Substitutions in a minibinder against GTP cyclohydrolase 1

The binder covered a patch of GTP cyclohydrolase 1 from Hydrogenobaculum sp. made up of an exposed strand edge, a neighboring helix and the loops around them. Every structure and every effect on binding described here came from computation rather than measurement.

Target: MIDKEKIIEGIKLFLEGIGEDITREGIKETPERVAKMWEEFEKERSFDFKLFEEYSNYSEMIIVKDIPFYSMCEHHLLPFFGKAHIAYIPNKKICGLSKLVRTVRAMALKPQVQERLTEEIADIVQKELEPMGVGVVIEAEHLCMSMRGVRSPGHCTVTSSLRGNFLSDIRTKEEFFKLIRQ

Starting binder, 64 residues: SKYANESYTAYRRYKGKDLWMDMDGDRVTLTVIDKDGNRKTVRYKLTDDDDPDDAEALLLAMAQ

In silico complex, binder last:
Amino acid sequence: MIDKEKIIEGIKLFLEGIGEDITREGIKETPERVAKMWEEFEKERSFDFKLFEEYSNYSEMIIVKDIPFYSMCEHHLLPFFGKAHIAYIPNKKICGLSKLVRTVRAMALKPQVQERLTEEIADIVQKELEPMGVGVVIEAEHLCMSMRGVRSPGHCTVTSSLRGNFLSDIRTKEEFFKLIRQ
Amino acid sequence: SKYANESYTAYRRYKGKDLWMDMDGDRVTLTVIDKDGNRKTVRYKLTDDDDPDDAEALLLAMAQ
Repeated sequence: MIDKEKIIEGIKLFLEGIGEDITREGIKETPERVAKMWEEFEKERSFDFKLFEEYSNYSEMIIVKDIPFYSMCEHHLLPFFGKAHIAYIPNKKICGLSKLVRTVRAMALKPQVQERLTEEIADIVQKELEPMGVGVVIEAEHLCMSMRGVRSPGHCTVTSSLRGNFLSDIRTKEEFFKLIRQ
Repeated sequence: SKYANESYTAYRRYKGKDLWMDMDGDRVTLTVIDKDGNRKTVRYKLTDDDDPDDAEALLLAMAQ
């Protein structure tokens, strides 16, 4: 549950701490705008993945790729953003494809680490669909690296999580990576 | 529209056919490619009343 009043006060203190005049016209409403933005993020995260439909057990790999996402690195609250790719091979359960897209957004719109974001998406798909296997790949740029630290703009950090026959069957793994590279 | 930032590509193989769905904001492209390479393509625009999951159902129906 978002505490809007704590966010407003915290952002005021943050702005004062970095030396800003919080009464100037361009910034005086910033604390309320930030609080409202986080309320919007919370609404986007309100997603019920449990509305899956069961079908007869026929299918090959299902892939949703090039899913755009934006997240916030929990270390400094600077953005990281990029593309997510999700594939699974069904056993008995299949979901609507938009559920996979919304899962990425729900897990991304909070303080995160790219490795954990990748694992959490794979965990949800594995838990809810009970598939023969799962593949998740995230490709992202981290603004903490572009703006501070090593100052390496244009970099891409890649993380993956492979489960079930995406690990055990080399042909499945190769097909997945081939399809996301198209 | 409420779909403005929704872009992704989905693929599955179904009954020996390749099924593609390209979402580009509110524009949907559904493609079925059969074993001989013959292509069926449907394009349409989502309204705010449409459910994007209905696009998947149409794609499967195209592949019958």

The binder's first strand paired with the target's backbone at I63 and K65, while its helix met target L97 and S98. Salt bridges joined binder E6 to target R105 and binder R13 to target E60. Each mutant was compared with the parent, the best design up to that point, and all substitutions were in the binder.

1. W20F weakened predicted binding. The tryptophan, on the second strand, had only grazed target K65 and Q182, and the smaller phenylalanine made no lasting contact. So marginal a loss did not readily explain the result.

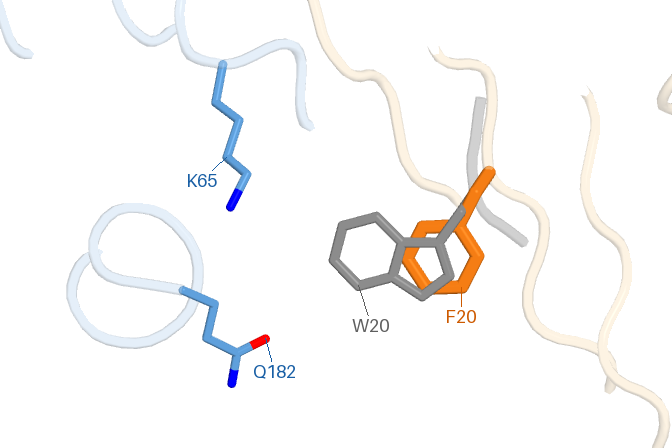
W20F near target K65 and Q182, with the old side chain gray, the new one orange and target residues blue. Here and below, any dashes link polar atoms that lie close in one sampled model; only those that persist from model to model count as bonds in the text.

2. R13E/G16L made predicted binding much weaker, and the binder could not be placed reliably. R13 had lain against target E60 and paired with its charge, so a glutamate there may have been repelled. Loop residue G16 had made no stable contact, but losing its flexibility could also have hurt.

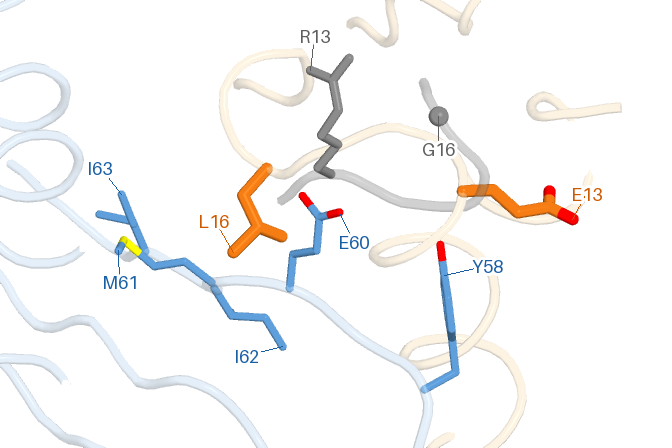
R13E/G16L laid onto the parent's pose, with target Y58, E60, M61, I62 and I63.

3. For Y11E/R12Q, the predicted effect was strongly negative, with no dependable binding position. Y11 had formed a backbone hydrogen bond with target I63 and rested on L179, while R12 had covered target I62. Shorter polar side chains probably suited these nonpolar partners poorly, though neither substitution could be singled out.

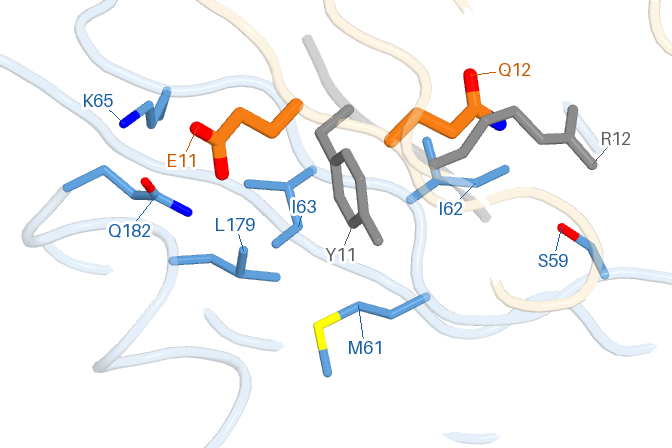
Y11E/R12Q laid onto the parent's pose, with target residues including I62, I63 and L179.

4. Predicted binding was weaker with E6P/Y8L, and the placement was uncertain. Proline removed the loop charge that had paired with target R105, and leucine replaced a ring that had spanned target V64, I67 and V101. Either loss could have mattered.

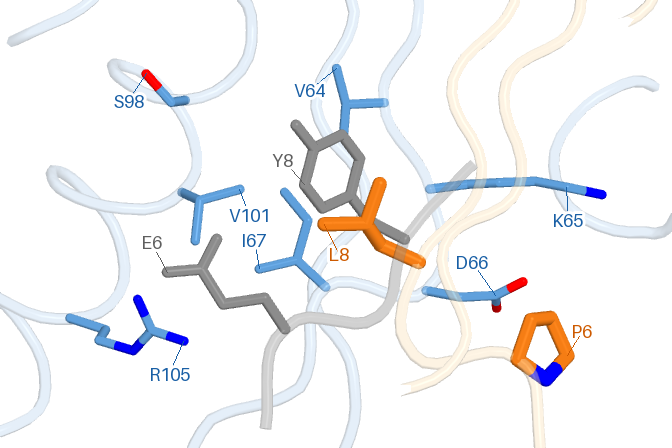
E6P/Y8L near target V64, I67, V101 and R105.

5. E6D left predicted binding essentially unchanged. The shorter aspartate still formed the salt bridge with target R105, suggesting that either acid could serve.

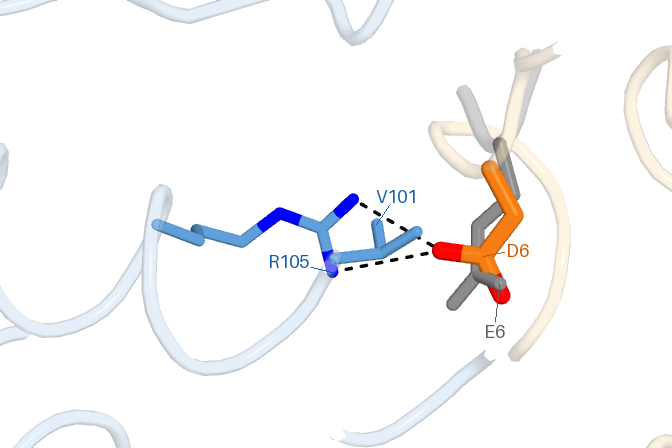
E6D beside target V101 and R105.

6. The predicted effect of T9I/M21Q was neutral. Isoleucine, branched like threonine, kept both the backbone hydrogen bond and the packing with target K65. On the second strand, glutamine only brushed target L97, which methionine had pressed against. Binder Y8 gained contact with L97 and lost target I67.

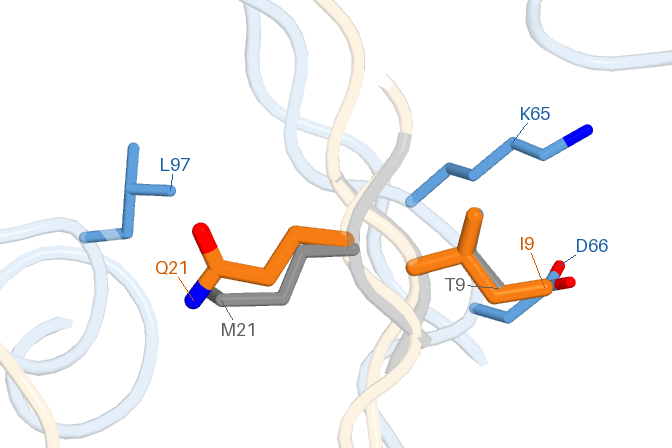
T9I/M21Q with target K65, D66 and L97.

7. M21A made little difference to predicted binding. Alanine lost touch with target L97, but binder A10 now reached that leucine. Binder R12 also leaned on target Y58, to which the backbone of binder R13 formed a hydrogen bond. These gains may have offset the loss.

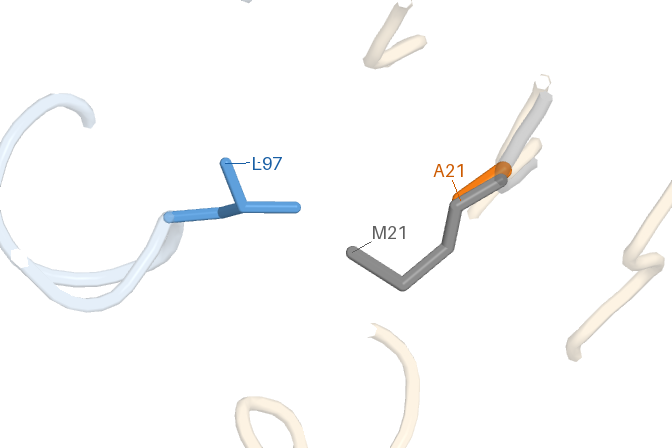
M21A beside target L97.

8. With Y8M/K15N, predicted binding stayed about level. Methionine held target V64 and V101 but gave up I67, suggesting that a long, flexible nonpolar chain could stand in for the ring. In the loop, N15 skimmed target Y58, where lysine had made no regular contact, and binder Y11 added packing on target I63.

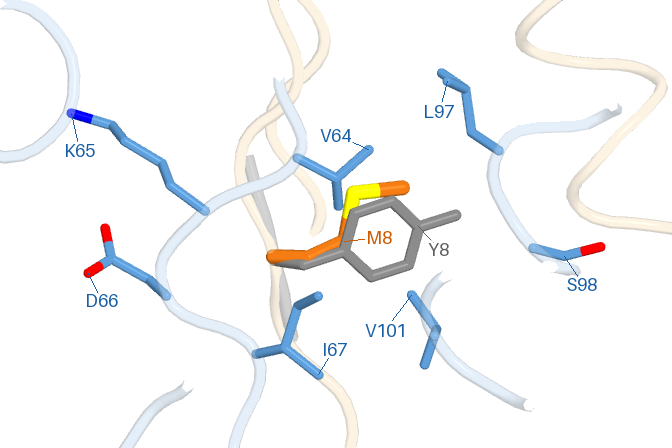
Y8M with target residues including V64, I67 and V101.

9. A10I had a negative predicted effect. Isoleucine kept alanine's contact with target V64 and added L97, but binder D53 now sat near the like charge of target E53. Extra bulk in the middle of the strand may have nudged the binder into a poorer fit.

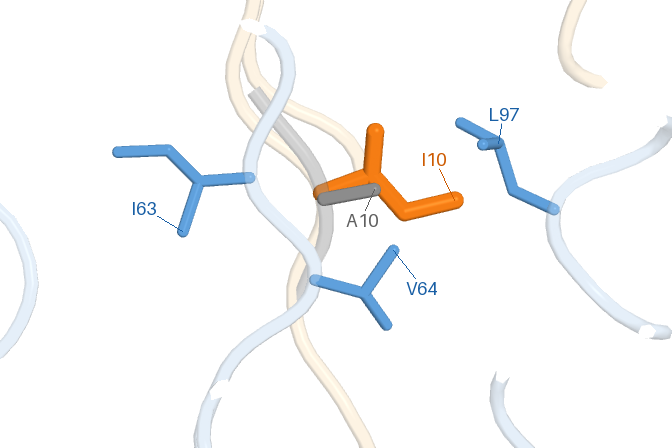
A10I with target I63, V64 and L97.

10. T9V/W20F gave weaker predicted binding. Valine preserved threonine's backbone bond and packing with target K65, while F20 again lost the faint contacts with target K65 and Q182. Since W20F had been unfavorable alone, it was the likelier cause.

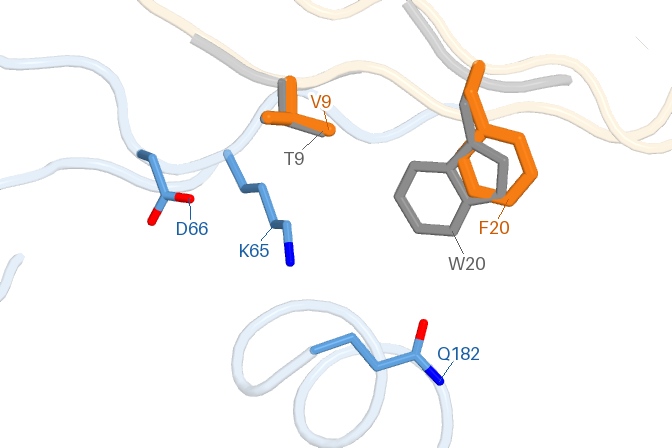
T9V/W20F near target K65, D66 and Q182.

11. R13Y was neutral for predicted binding. Tyrosine still lay against target E60 but could not form the salt bridge, and binder Y11 gained contact with target I63. A positive charge at position 13 therefore appeared dispensable.

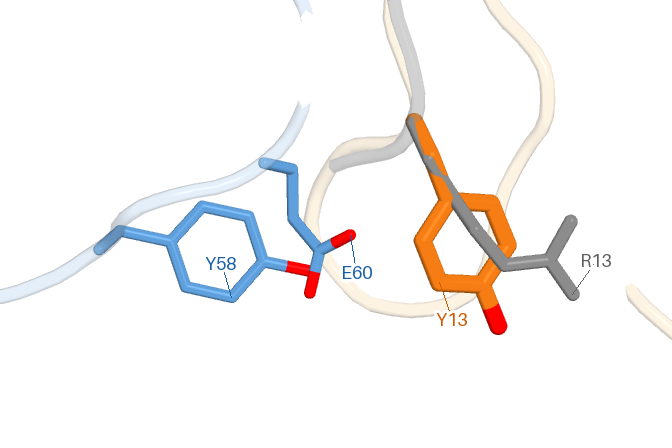
R13Y with target Y58 and E60.

12. Under A10L/R13P, predicted binding weakened, and no trustworthy arrangement emerged. Leucine enlarged the side chain facing target V64, as isoleucine had. Proline removed the salt bridge with target E60 and, lacking a backbone NH, may have distorted the strand. The two effects could not be separated.

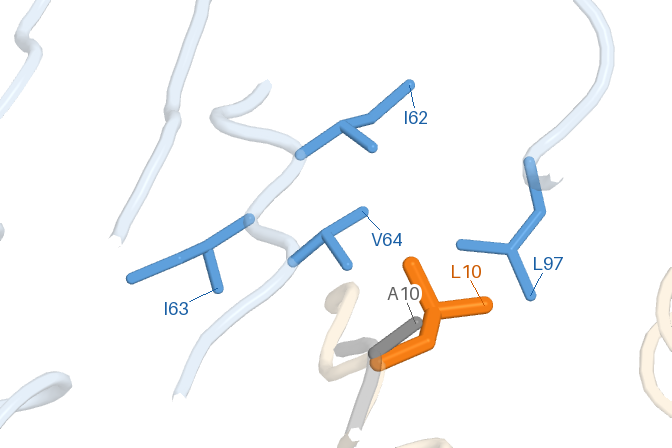
A10L with target I62, I63, V64 and L97.

13. D53E produced no clear change in predicted binding. On the helix, aspartate had hydrogen-bonded to the side chain and backbone of target S98. The longer glutamate lay against target F52 instead, and binder E56 gained contact with target G96, perhaps in compensation. The starting design was still the parent.

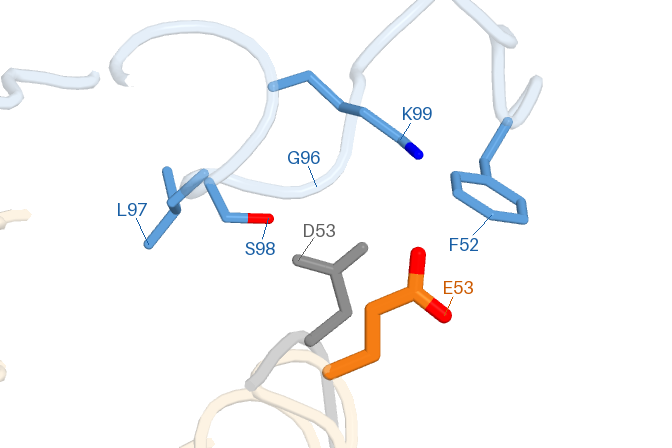
D53E with target F52, G96, L97, S98 and K99.

14. E56Q strengthened predicted binding and became the new parent. Glutamine kept this helix position's packing on target L97 and its hydrogen bond to that residue's backbone, and added a bond to the backbone of target C95. Binder D53 also bonded to the L97 backbone, and binder Y11 packed against target I63. An amide can donate as well as accept hydrogen bonds, which probably suited this stretch of backbone better than a carboxylate.

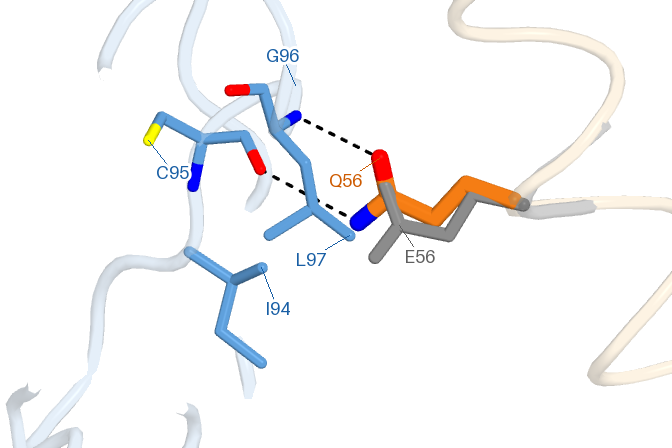
E56Q beside target I94, C95, G96 and L97.

15. Predicted binding hardly moved with L60I. Neither side chain at this helix position held a consistent contact with the target, and the parent kept its leucine.

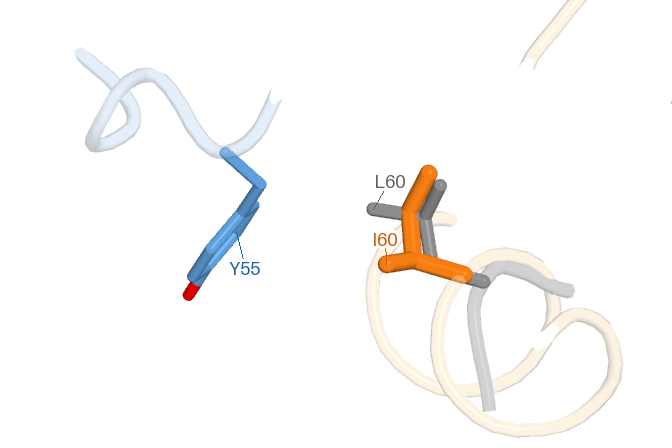
L60I near target Y55.

16. The predicted effect of R12F was positive, and it joined E56Q in the parent. Arginine had covered target I62 and, in the previous parent, formed a salt bridge with target E54. Phenylalanine traded that bridge for contact with target Y58 while keeping I62. Binder Y14 and the backbone of R13 also engaged Y58, and binder L60 reached target Y55, although R13 stopped packing on target E60. An aromatic ring seemed to fit this largely nonpolar corner better than a charge.

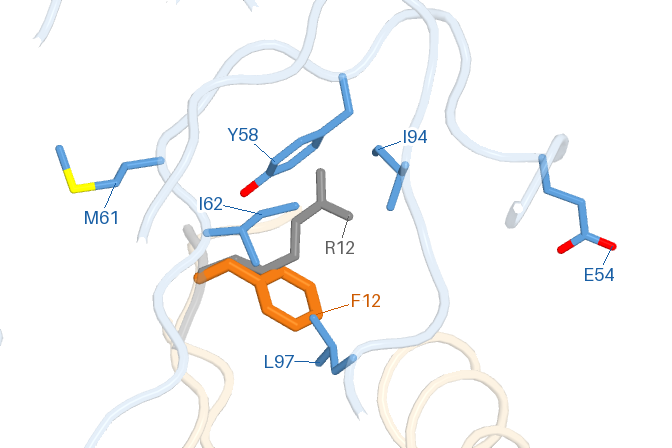
R12F with target residues including E54, Y58 and I62.

17. M21L/A57K gave stronger predicted binding, and both substitutions were carried forward. Leucine made lighter contact with target L97 than methionine had, while binder A10 picked up that residue. On the helix, alanine had scarcely reached target F52, whereas lysine's long chain lay against both F52 and target E54. That added packing was a plausible reason, but neither substitution was tested alone.

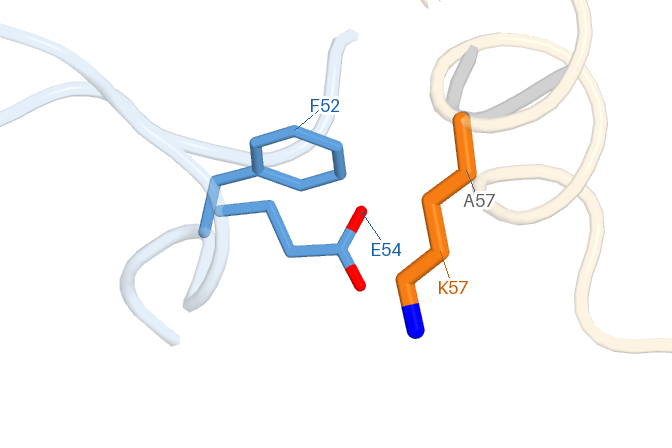
A57K with target F52 and E54.

18. Q56K made predicted binding far weaker and was not kept. Lysine still touched target L97 but lost glutamine's hydrogen bond to its backbone and the packing on target F52. Binder Y8 gained L97, but binder A10, Y11 and Y14 lost their packing on target V64, I63 and Y58, respectively. A positive charge here apparently disturbed the fit along the strand as well.

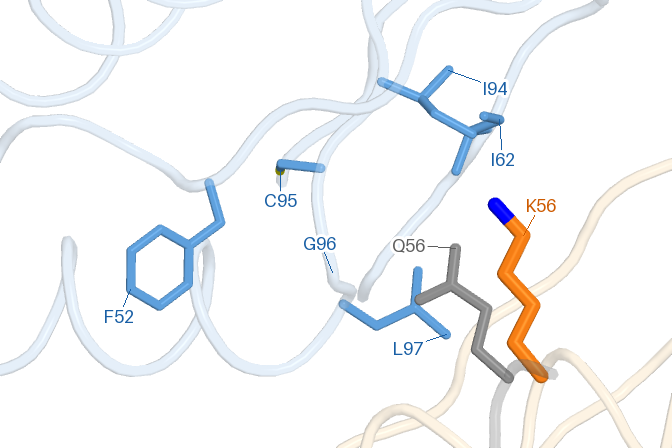
Q56K with target residues including F52, C95, G96 and L97.

The best design was mutant 17, carrying R12F/M21L/E56Q/A57K. Its predicted binding was much stronger than that of the starting design, and its interface was modelled with confidence.

Final binder: SKYANESYTAYFRYKGKDLWLDMDGDRVTLTVIDKDGNRKTVRYKLTDDDDPDDAQKLLLAMAQ

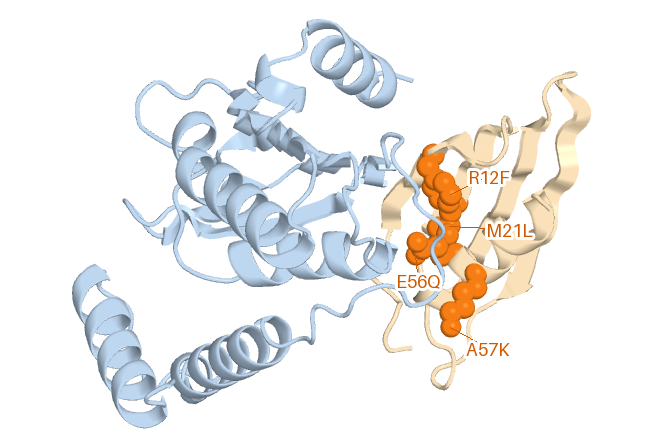
The final complex, with the target pale blue, the binder pale orange and side chains that differ from the start as orange spheres.

The predictions favored a binder strand paired through positions 9 and 11 with target K65 and I63. Along it, they favored tyrosine or methionine at 8 against target V64 and V101, a small alanine at 10, tyrosine at 11 against target L179, and an aromatic ring at 12 against target Y58 and I62. Either acid at 6 served target R105. On the helix, the preferred residue at 56 was a neutral glutamine bonding to the target's L97 backbone, supported by an acid at 53 and possibly by lysine at 57 against target F52 and E54.

Positions 9 and 21 tolerated several side chains, 13 accepted tyrosine and 60 accepted isoleucine. The predictions argued against lysine at 56, branched bulk at 10 and phenylalanine in place of W20. From paired substitutions only, they also cautioned against proline at 6 or 13, leucine at 8 or 16, and short polar or acidic side chains at 11 to 13.